The target was a CUE domain-containing protein from Micromonosporaceae, and the sequence used may represent just one domain of it. The site was a largely helical surface, with a hydrophobic patch bordered by charged and polar side chains.

Target sequence: MNRSVTDDAEAESQVPDAEDGALIEILSVLRQHFPEVDDATVVEHVNDIHKRYAAAPVRDFVPLLVEREARATLTRLTGETVPAPDQRAE

The binder was an antibody Fv, with a heavy chain (HC) and a light chain (LC).

Starting sequences: VH: EVQLVESGAEVKKPGSSVKVSCMASGGTLRNLGISWVRQAPGQGLEWMGGIISVIDTTNYAQKFQGRVTITADASTSTVYMELSSLRSEDTAVYYCARGNAQSRFFLAPGPLAVWGQGTTVTVSS VL: QSALTQPASLSGSPGQSITISCSGSSSDIGSDDDVSWYQQHPGKAPKLIIYDGSKRFSGVSDRLSGSKSGTTASLTISGLQAEDEADYYCSSDAEGYSLVFGGGTKLTVL

Predicted structure:
């Protein structure tokens, strides 16, 4: 199936699809929570995680899963000295 | 139909800087990334860095870190690449290129779907 | 400098098929990293021909096809024509939000 004409027209209208918009919002939130991580590194991790869902046939929860996994990854990068069991064993 | 139009050829002396512009014509930059790729005479393609304006993010190839600066002006739909401390081995054609609107992964630097015509920069003493 | 390896040159006769290989590590051409292909005629900017491993970009002939097996991507051109004589580059995303190109293959049509 060739989508090139339709996708080009939508992209040229400057209206991102819902999944793209969700990723932009996720990046904004993650940068605020992890200001010690440079912006390109945050983008790299979000992109790498997003690619792992490339084959998912149902897309509705992909942004939620991407955010959750990216947050976990960034927490490990910045909080490696405080393992999850030691934080609070409630 | 979107086209990328680059600024004209430059002749520079070693130690100087060059700033090449890349303007979207027939459209806007959108949320897709713009990359800069250079090609020395008789050589292959070399990615220098890129910018995704909508998320205000740039990244540079390690080889060029500290010498290259990529900026964008959304009001004119123009991206700039400035390369400082020029040497003779920086003589090359410099291309700007935009990511692929058909790709789901707009946060990735490639694939590069739309290319400028190239700007020849010659560095000689 | 290139993490992707292509043959430096290939040649073929009009009407034949040829395949250009692009080999890399599992981190460059793995299950999550798809290869794109570019064609460059002398004096011209590169053109995207294949993206996401096997998808043809708009306006590209169906004589051109891309595939991947393990850590090797392949571009196949069937029914070679004189206008296929060009340089061909493979490319993939690389670590650190960067892009890497293969060294390029000069295709000659004899």
């Amino acid at each position: 199936m060739n989508r090139s004409v339709t996708d080009d027209a939508e992209a040229e209208s400057q209206v991102p699809d819902a999944e793209d918009g969700a990723l932009i919002e996720i990046l904004s939130v993650l940068r605020q929570h992890f200001p010690e991580v440079d912006d390109a590194t945050v983008v790299e991790h979000v992109n790498d995680i997003h690619k792992r869902y490339a084959a998912a046939p149902v897309r509705d929860f992909v942004p939620l899963l991407v955010e959750r996994e990216a947050r976990a990854t960034l927490t490990r990068l910045t909080g490696e000295t405080v393992p999850a069991p030691d934080q609070r064993a409630e | 139909e979107v086209q990328l139009v680059e600024s004209g050829a430059e002749v520079k002396k070693p130690g100087s800087s060059v700033k090449v512009s890349c303007m979207a014509s027939g459209g806007t930059l959108r949320n897709l990334g713009i990359s800069w790729v250079r090609q020395a005479p008789g050589q292959g393609l070399e990615w220098m860095g890129g910018i995704i304006s909508v998320i205000d993010t740039t990244n540079y190839a390690q080889k060029f870190q500290g010498r290259v600066t990529i900026t964008a002006d959304a009001s004119t739909s123009t991206v700039y690449m400035e390369l400082s401390s020029l040497r003779s081995e920086d003589t090359a054609v410099y291309y700007c290129a935009r990511g692929n609107a058909q790709s789901r992964f707009f946060l990735a630097p490639g694939p590069l779907a739309v290319w400028g015509q190239g700007t020849t920069v010659t560095v000689s003493s | 400098q290139s993490a992707l390896t292509q043959p430096a040159s290939l040649s073929g006769s009009p009407g034949q098929s040829i395949t250009i290989s692009c080999s890399g590590s599992s981190s460059d051409i793995g299950s999550d990293d798809d290869v794109s292909w570019y064609q460059q005629h002398p004096g011209k900017a590169p053109k995207l021909i294949i993206y996401d491993g096997s998808k043809r970009f708009s306006g590209v002939s169906d004589r051109l096809s891309g595939s991947k097996s393990g850590t090797t991507a392949s571009l196949t051109i069937s029914g070679l024509q004189a206008e296929d004589e060009a340089d061909y580059y493979c490319s993939s995303d690389a670590e650190g939000y960067s892009l890497v190109f293969g060294g390029g293959t000069k295709l000659t049509v004899l």

Numbering runs sequentially along each chain and follows no antibody scheme. Binder residues are marked HC or LC, and unmarked residues belong to the target. All structures and binding effects here came from computation rather than measurement.

In the starting model, CDR-H2 lay across I24, L27, R31, A40 and V43. CDR-H3 set HC F106 against D20, L23 and I24, HC L107 against L27, V43 and N47, and HC F105 against H50, K51 and A54, with HC R104 near R59. CDR-L3 reached V43, E44 and K51. Each mutant was built on, and compared with, the best design up to that point, called the template.

The change HC T57M, in CDR-H2, came out ahead in the prediction. The threonine had hydrogen-bonded to R31 and rested against A40 and V43. Methionine gave up the hydrogen bond, kept the nonpolar contacts and extended to D39. A longer, flexible side chain probably covered this stretch of helix well enough to repay the loss of a bond that water could also supply. This mutant became the template.

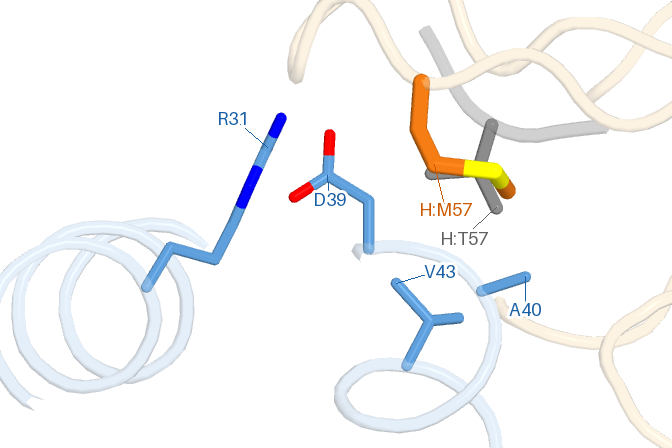
HC T57M is shown with R31, D39, A40 and V43, with the old side chain in gray, the new one in orange and target residues in blue. These views use one predicted model apiece and draw its polar contacts as dashes; the text follows the consensus of the predictions, so the two can differ.

HC F106L, in CDR-H3, was predicted to weaken binding. The phenyl ring had spanned D20, L23 and I24, whereas leucine held on to D20 alone. Next door, HC L107 lost V43, V46 and N47, although LC Y97 gained contact with V43. Leucine is hydrophobic too, but it apparently lacked the reach and broad face needed to cover the patch. The phenylalanine stayed.

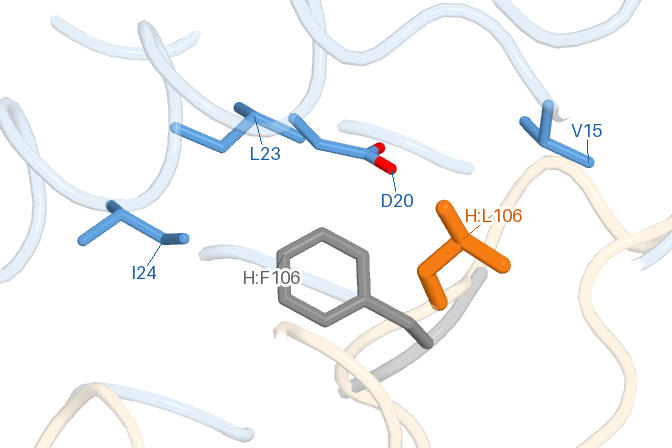
HC F106L is shown near V15, D20, L23 and I24.

With HC Q102R, also in CDR-H3, the design underperformed in silico. Neither glutamine nor arginine made lasting contact with the target, so the contacts did not explain the result. Adding a positive charge against an acidic target was not enough, and the change was dropped.

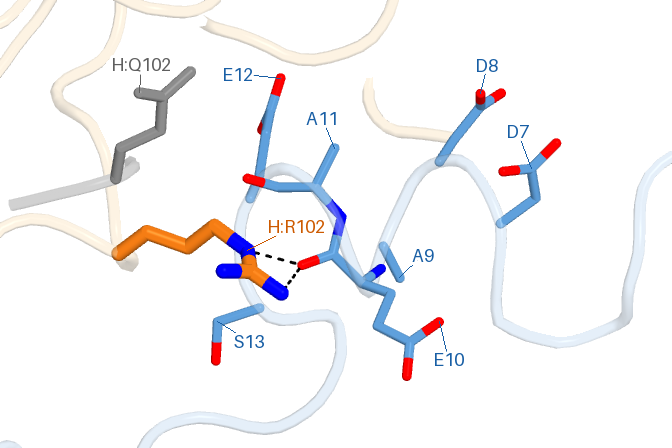
HC Q102R is shown with the target segment from D7 to S13.

LC E95F and LC Y97W, made together in CDR-L3, outperformed the template in silico. LC position 95 only brushed E44, before and after. At LC position 97, tyrosine had by then only a light touch on A40 and V43, while tryptophan settled against both. The pose shifted, and HC N31 lost a hydrogen bond to D20. The larger ring may have improved the packing, and removing a glutamate near E44 may have eased repulsion, but neither change was tested alone. Both were carried forward.

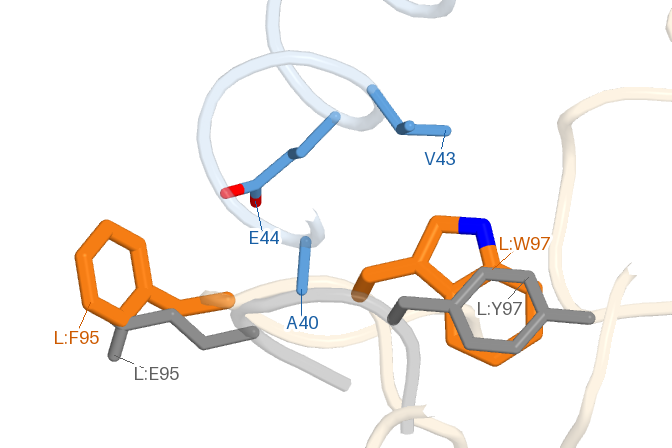
LC E95F and LC Y97W are shown with A40, V43 and E44.

In CDR-H3, HC L107F was predicted to be harmful. Leucine had sat among L27, V43 and N47. Phenylalanine instead lay on L23, I24 and L27 in an altered pose, and HC F106 lost its hold on L23 and I24. The new ring seemed too bulky for the leucine's place, and so took over its neighbor's. New contacts with E12, a salt bridge from HC R98 and packing from HC A101, did not make up for this. Leucine was retained.

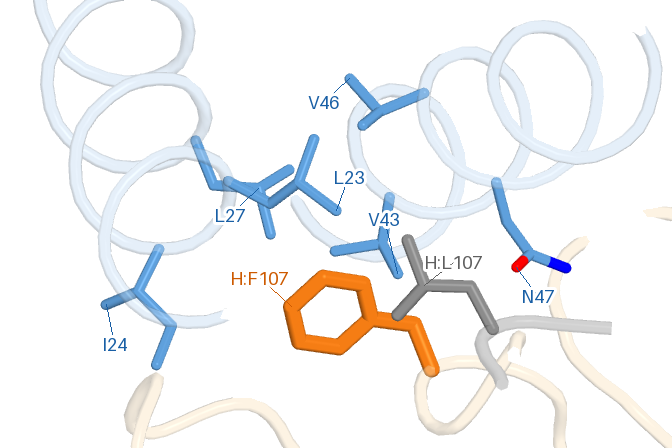
HC L107F is shown among L23, I24, L27, V43, V46 and N47.

At the same position, HC L107A came out far behind in the prediction. Alanine made a backbone hydrogen bond to N47 but none of the leucine's packing. The binder repositioned, with HC F105 leaving H50 and K51 for I24, HC F106 reaching L27, and HC R104 coming off R59. Taken with the phenylalanine result, this suggested that a mid-sized aliphatic side chain held the loop in register. The template was unchanged.

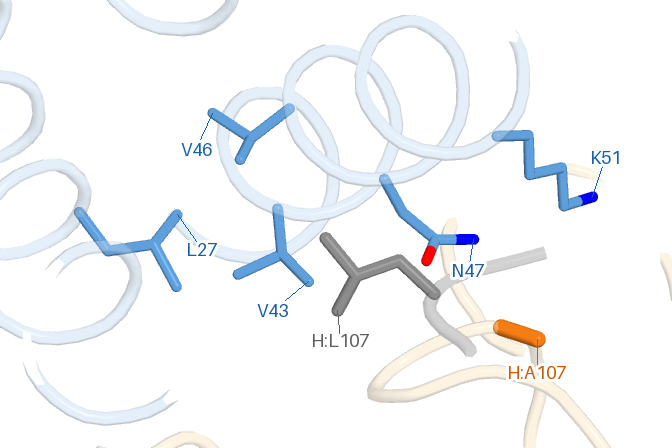
HC L107A is shown with L27, V43, V46, N47 and K51.

HC V114I, at the base of CDR-H3, made no appreciable difference to predicted binding. Valine had only grazed T6, and isoleucine had no consistent partner on the target. The pose moved, but a conservative change so far from the main patch probably had little to act on. It was not adopted.

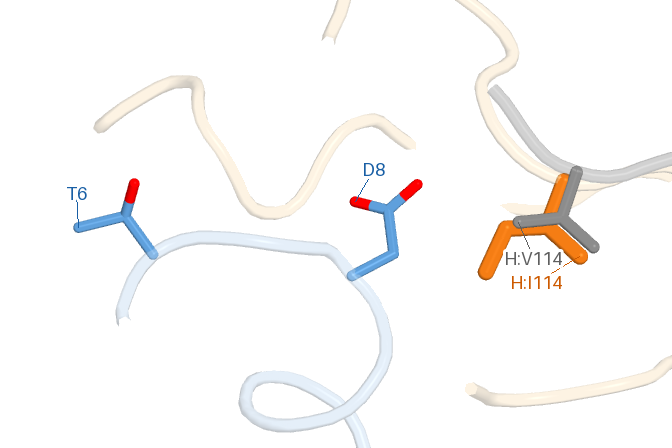
HC V114I is shown near T6 and D8.

The CDR-H1 change HC G26V was predicted to be harmless. Neither residue engaged the target. Replacing glycine restricts the backbone, and the pose did shift, yet the model tolerated this without any clear gain. The template kept its glycine.

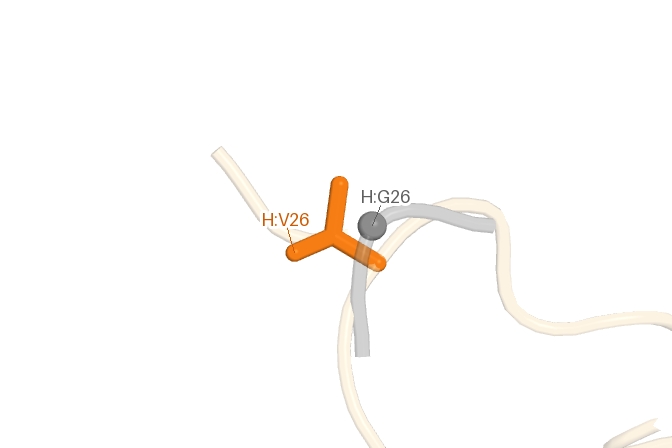
HC G26V is shown with no target residue close enough to be drawn.

LC D34Q, in CDR-L1, finished about level with the template in silico. Aspartate had formed a salt bridge with K51, whereas the neutral glutamine made only glancing contact in a shifted pose. That bridge therefore seemed dispensable, perhaps because LC D93 also paired with K51. With nothing gained, the aspartate remained.

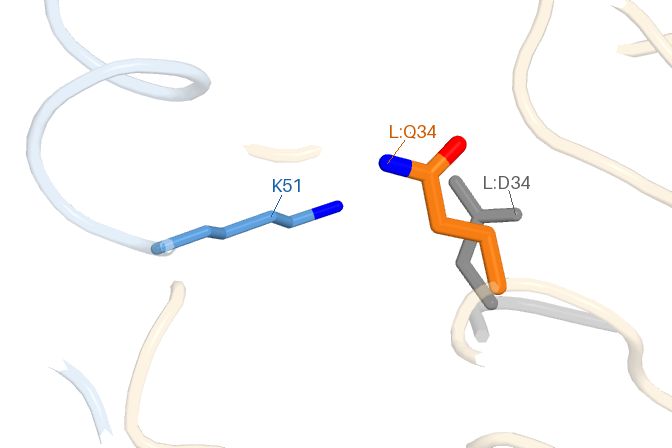
LC D34Q is shown beside K51.

Back in CDR-H3, HC A101K came out behind in the prediction. Alanine had skimmed E10, and lysine only skimmed A11, E12 and S13, forming no salt bridge. As the pose changed, HC R104 lost its packing on R59, HC F105 on H50 and HC L107 on V43. The long side chain may have disturbed the seating of the loop while earning little from the acidic segment nearby. It was set aside.

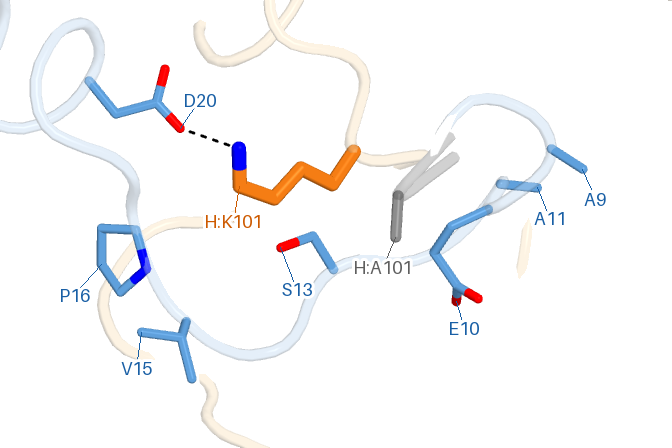
HC A101K is shown with nearby target residues, including E10, A11 and S13.

The pairing of HC A108I in CDR-H3 with LC D93E in CDR-L3 was predicted to weaken binding. Isoleucine pressed against N47, which alanine had scarcely reached, and glutamate preserved the aspartate's salt bridge to K51. However, the pose moved, separating HC R104 from R59, HC F106 from L23 and HC L107 from V43. Either larger side chain could have nudged the binder out of place, and their effects could not be separated. Neither was kept.

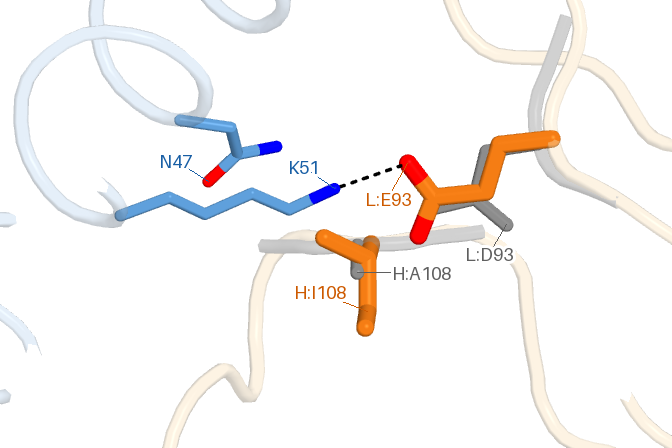
HC A108I and LC D93E are shown with N47 and K51.

For HC I55V, in CDR-H2, the prediction was stronger binding. Valine kept the isoleucine's packing on I24 and L27 and its backbone hydrogen bond to R31, but no longer reached V43. In the adjusted pose, LC W97 gained packing and a backbone hydrogen bond with E44, while HC D56 lost a backbone hydrogen bond to R31. Trimming one carbon may have let the Fv settle more favorably across the helices. This mutant became the template.

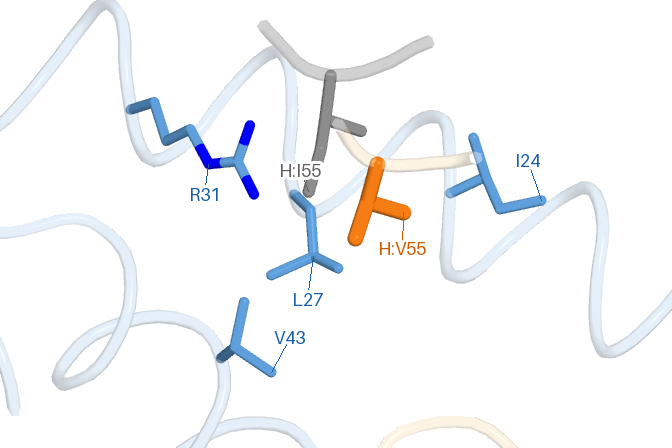
HC I55V is shown with I24, L27, R31 and V43.

HC F105G, in CDR-H3, underperformed in silico. The ring had lain over H50, K51 and A54, and glycine offered no stable contact in its place. The binder shifted, and HC R104 drew away from H50 and R59, though LC F95 gained packing on E44. Even polar residues such as histidine and lysine present flat or aliphatic surfaces, which the ring probably exploited. The change was rejected.

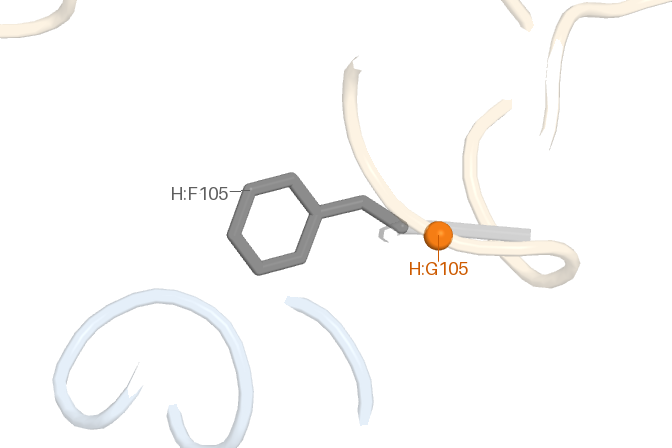
HC F105G is shown with the old binder laid onto the new pose and no target residue close enough to be drawn.

In CDR-H1, HC T28I had an essentially neutral predicted effect. Threonine had been in marginal contact with Q14, and isoleucine found no steady partner. Extra hydrophobicity seemed of little use where there was nothing to bury it against, and the template stood.

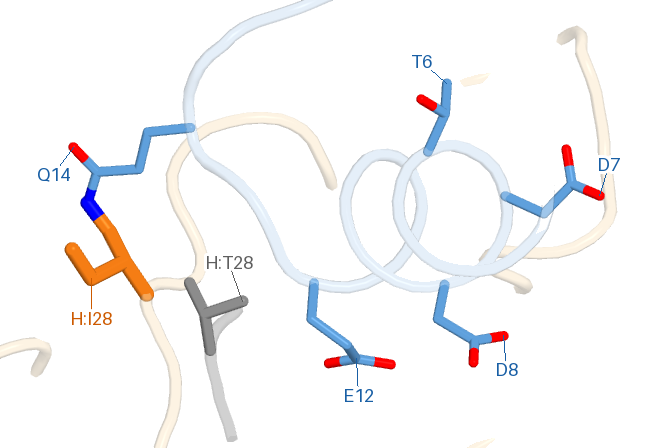
HC T28I is shown near T6, D7, D8, E12 and Q14.

HC F106G, in CDR-H3, was predicted to be very harmful. Glycine lost all of the ring's packing on D20, L23 and I24. The pose changed, and HC V55 came off L27, HC R104 off H50 and HC F105 off K51, although LC W97 picked up V43. Since leucine had cost less here, the results suggested that the more of this side chain was removed, the less well the loop was anchored. Phenylalanine was again retained.

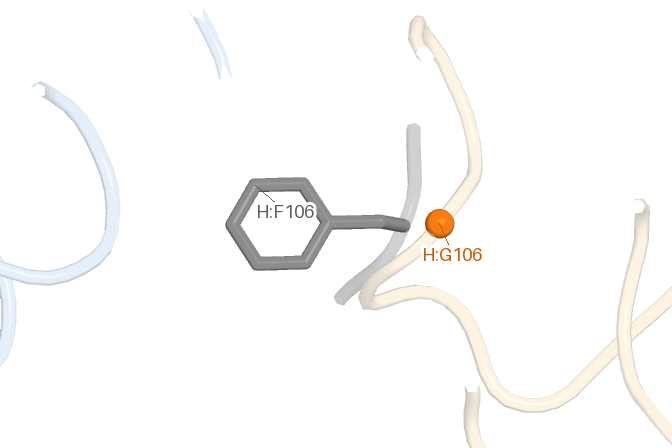
HC F106G is shown with the old binder laid onto the new pose and no target residue near enough to be drawn.

With HC R104K, in CDR-H3, the design fell far behind in the prediction. In the template, arginine formed a salt bridge with E19 and lay against H50 and R59, despite sharing the latter's charge. Lysine packed only on A54. In the resulting pose, HC V55 lost I24 and L27, HC N31 moved from P16 to I24, and HC M57 gained L27 and R31. Charge alone evidently did not suffice, perhaps because arginine's flat guanidinium group can stack and hydrogen-bond at once. The arginine stayed.

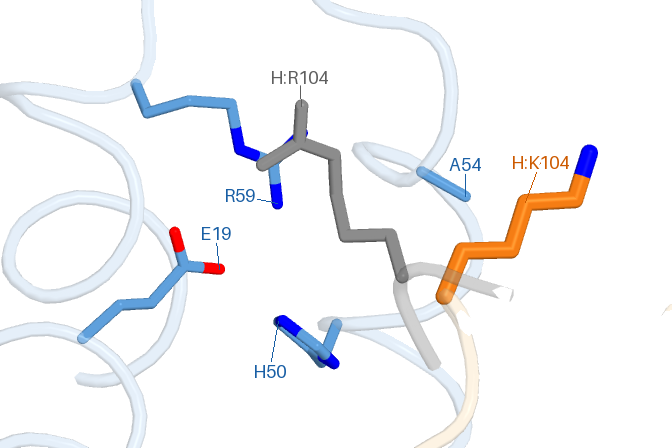
HC R104K is shown with E19, H50, A54 and R59.

The best design overall carried HC I55V, HC T57M, LC E95F and LC Y97W. It came out far ahead of the starting design in the prediction, and its interface was modelled with confidence.

Final sequences: VH: EVQLVESGAEVKKPGSSVKVSCMASGGTLRNLGISWVRQAPGQGLEWMGGIISVVDMTNYAQKFQGRVTITADASTSTVYMELSSLRSEDTAVYYCARGNAQSRFFLAPGPLAVWGQGTTVTVSS VL: QSALTQPASLSGSPGQSITISCSGSSSDIGSDDDVSWYQQHPGKAPKLIIYDGSKRFSGVSDRLSGSKSGTTASLTISGLQAEDEADYYCSSDAFGWSLVFGGGTKLTVL

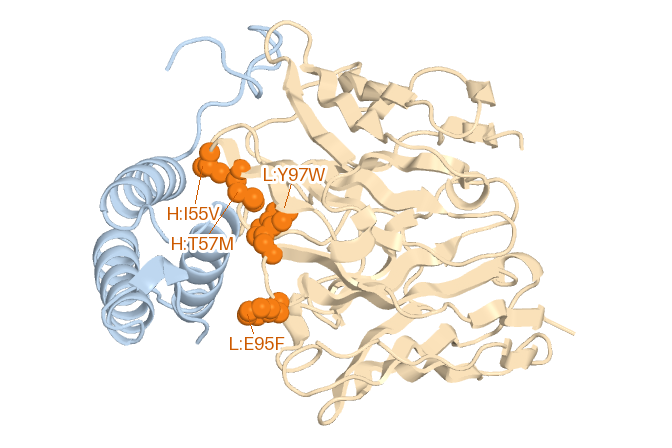
The whole final complex is shown with the target in pale blue, the binder in pale orange and the side chains that differ from the start as orange spheres.

For this target, the predictions favored an interface carried by CDR-H3, with closely matched side chains. HC position 104 called for arginine to reach E19, H50 and R59. Aromatic rings suited HC position 105, over H50, K51 and A54, and HC position 106, over D20, L23 and I24. HC position 107 needed a leucine-sized group among L27, V43 and N47.

Around that core, the models preferred a compact valine at HC position 55, on I24 and L27, and a flexible methionine at HC position 57, along D39, A40 and V43. Phenylalanine and tryptophan at LC positions 95 and 97 were favored as a pair near E44. Acidic partners flanked K51, though the one at LC position 34 appeared optional.

The predictions argued against shrinking the CDR-H3 hydrophobic anchors, enlarging HC L107, exchanging HC R104 for lysine, adding basic residues at HC positions 101 or 102, and enlarging HC A108 and LC D93 together. Extra hydrophobic bulk at the periphery brought no predicted gain, and a new contact was seldom worth having if it pulled the CDR-H3 anchors out of place.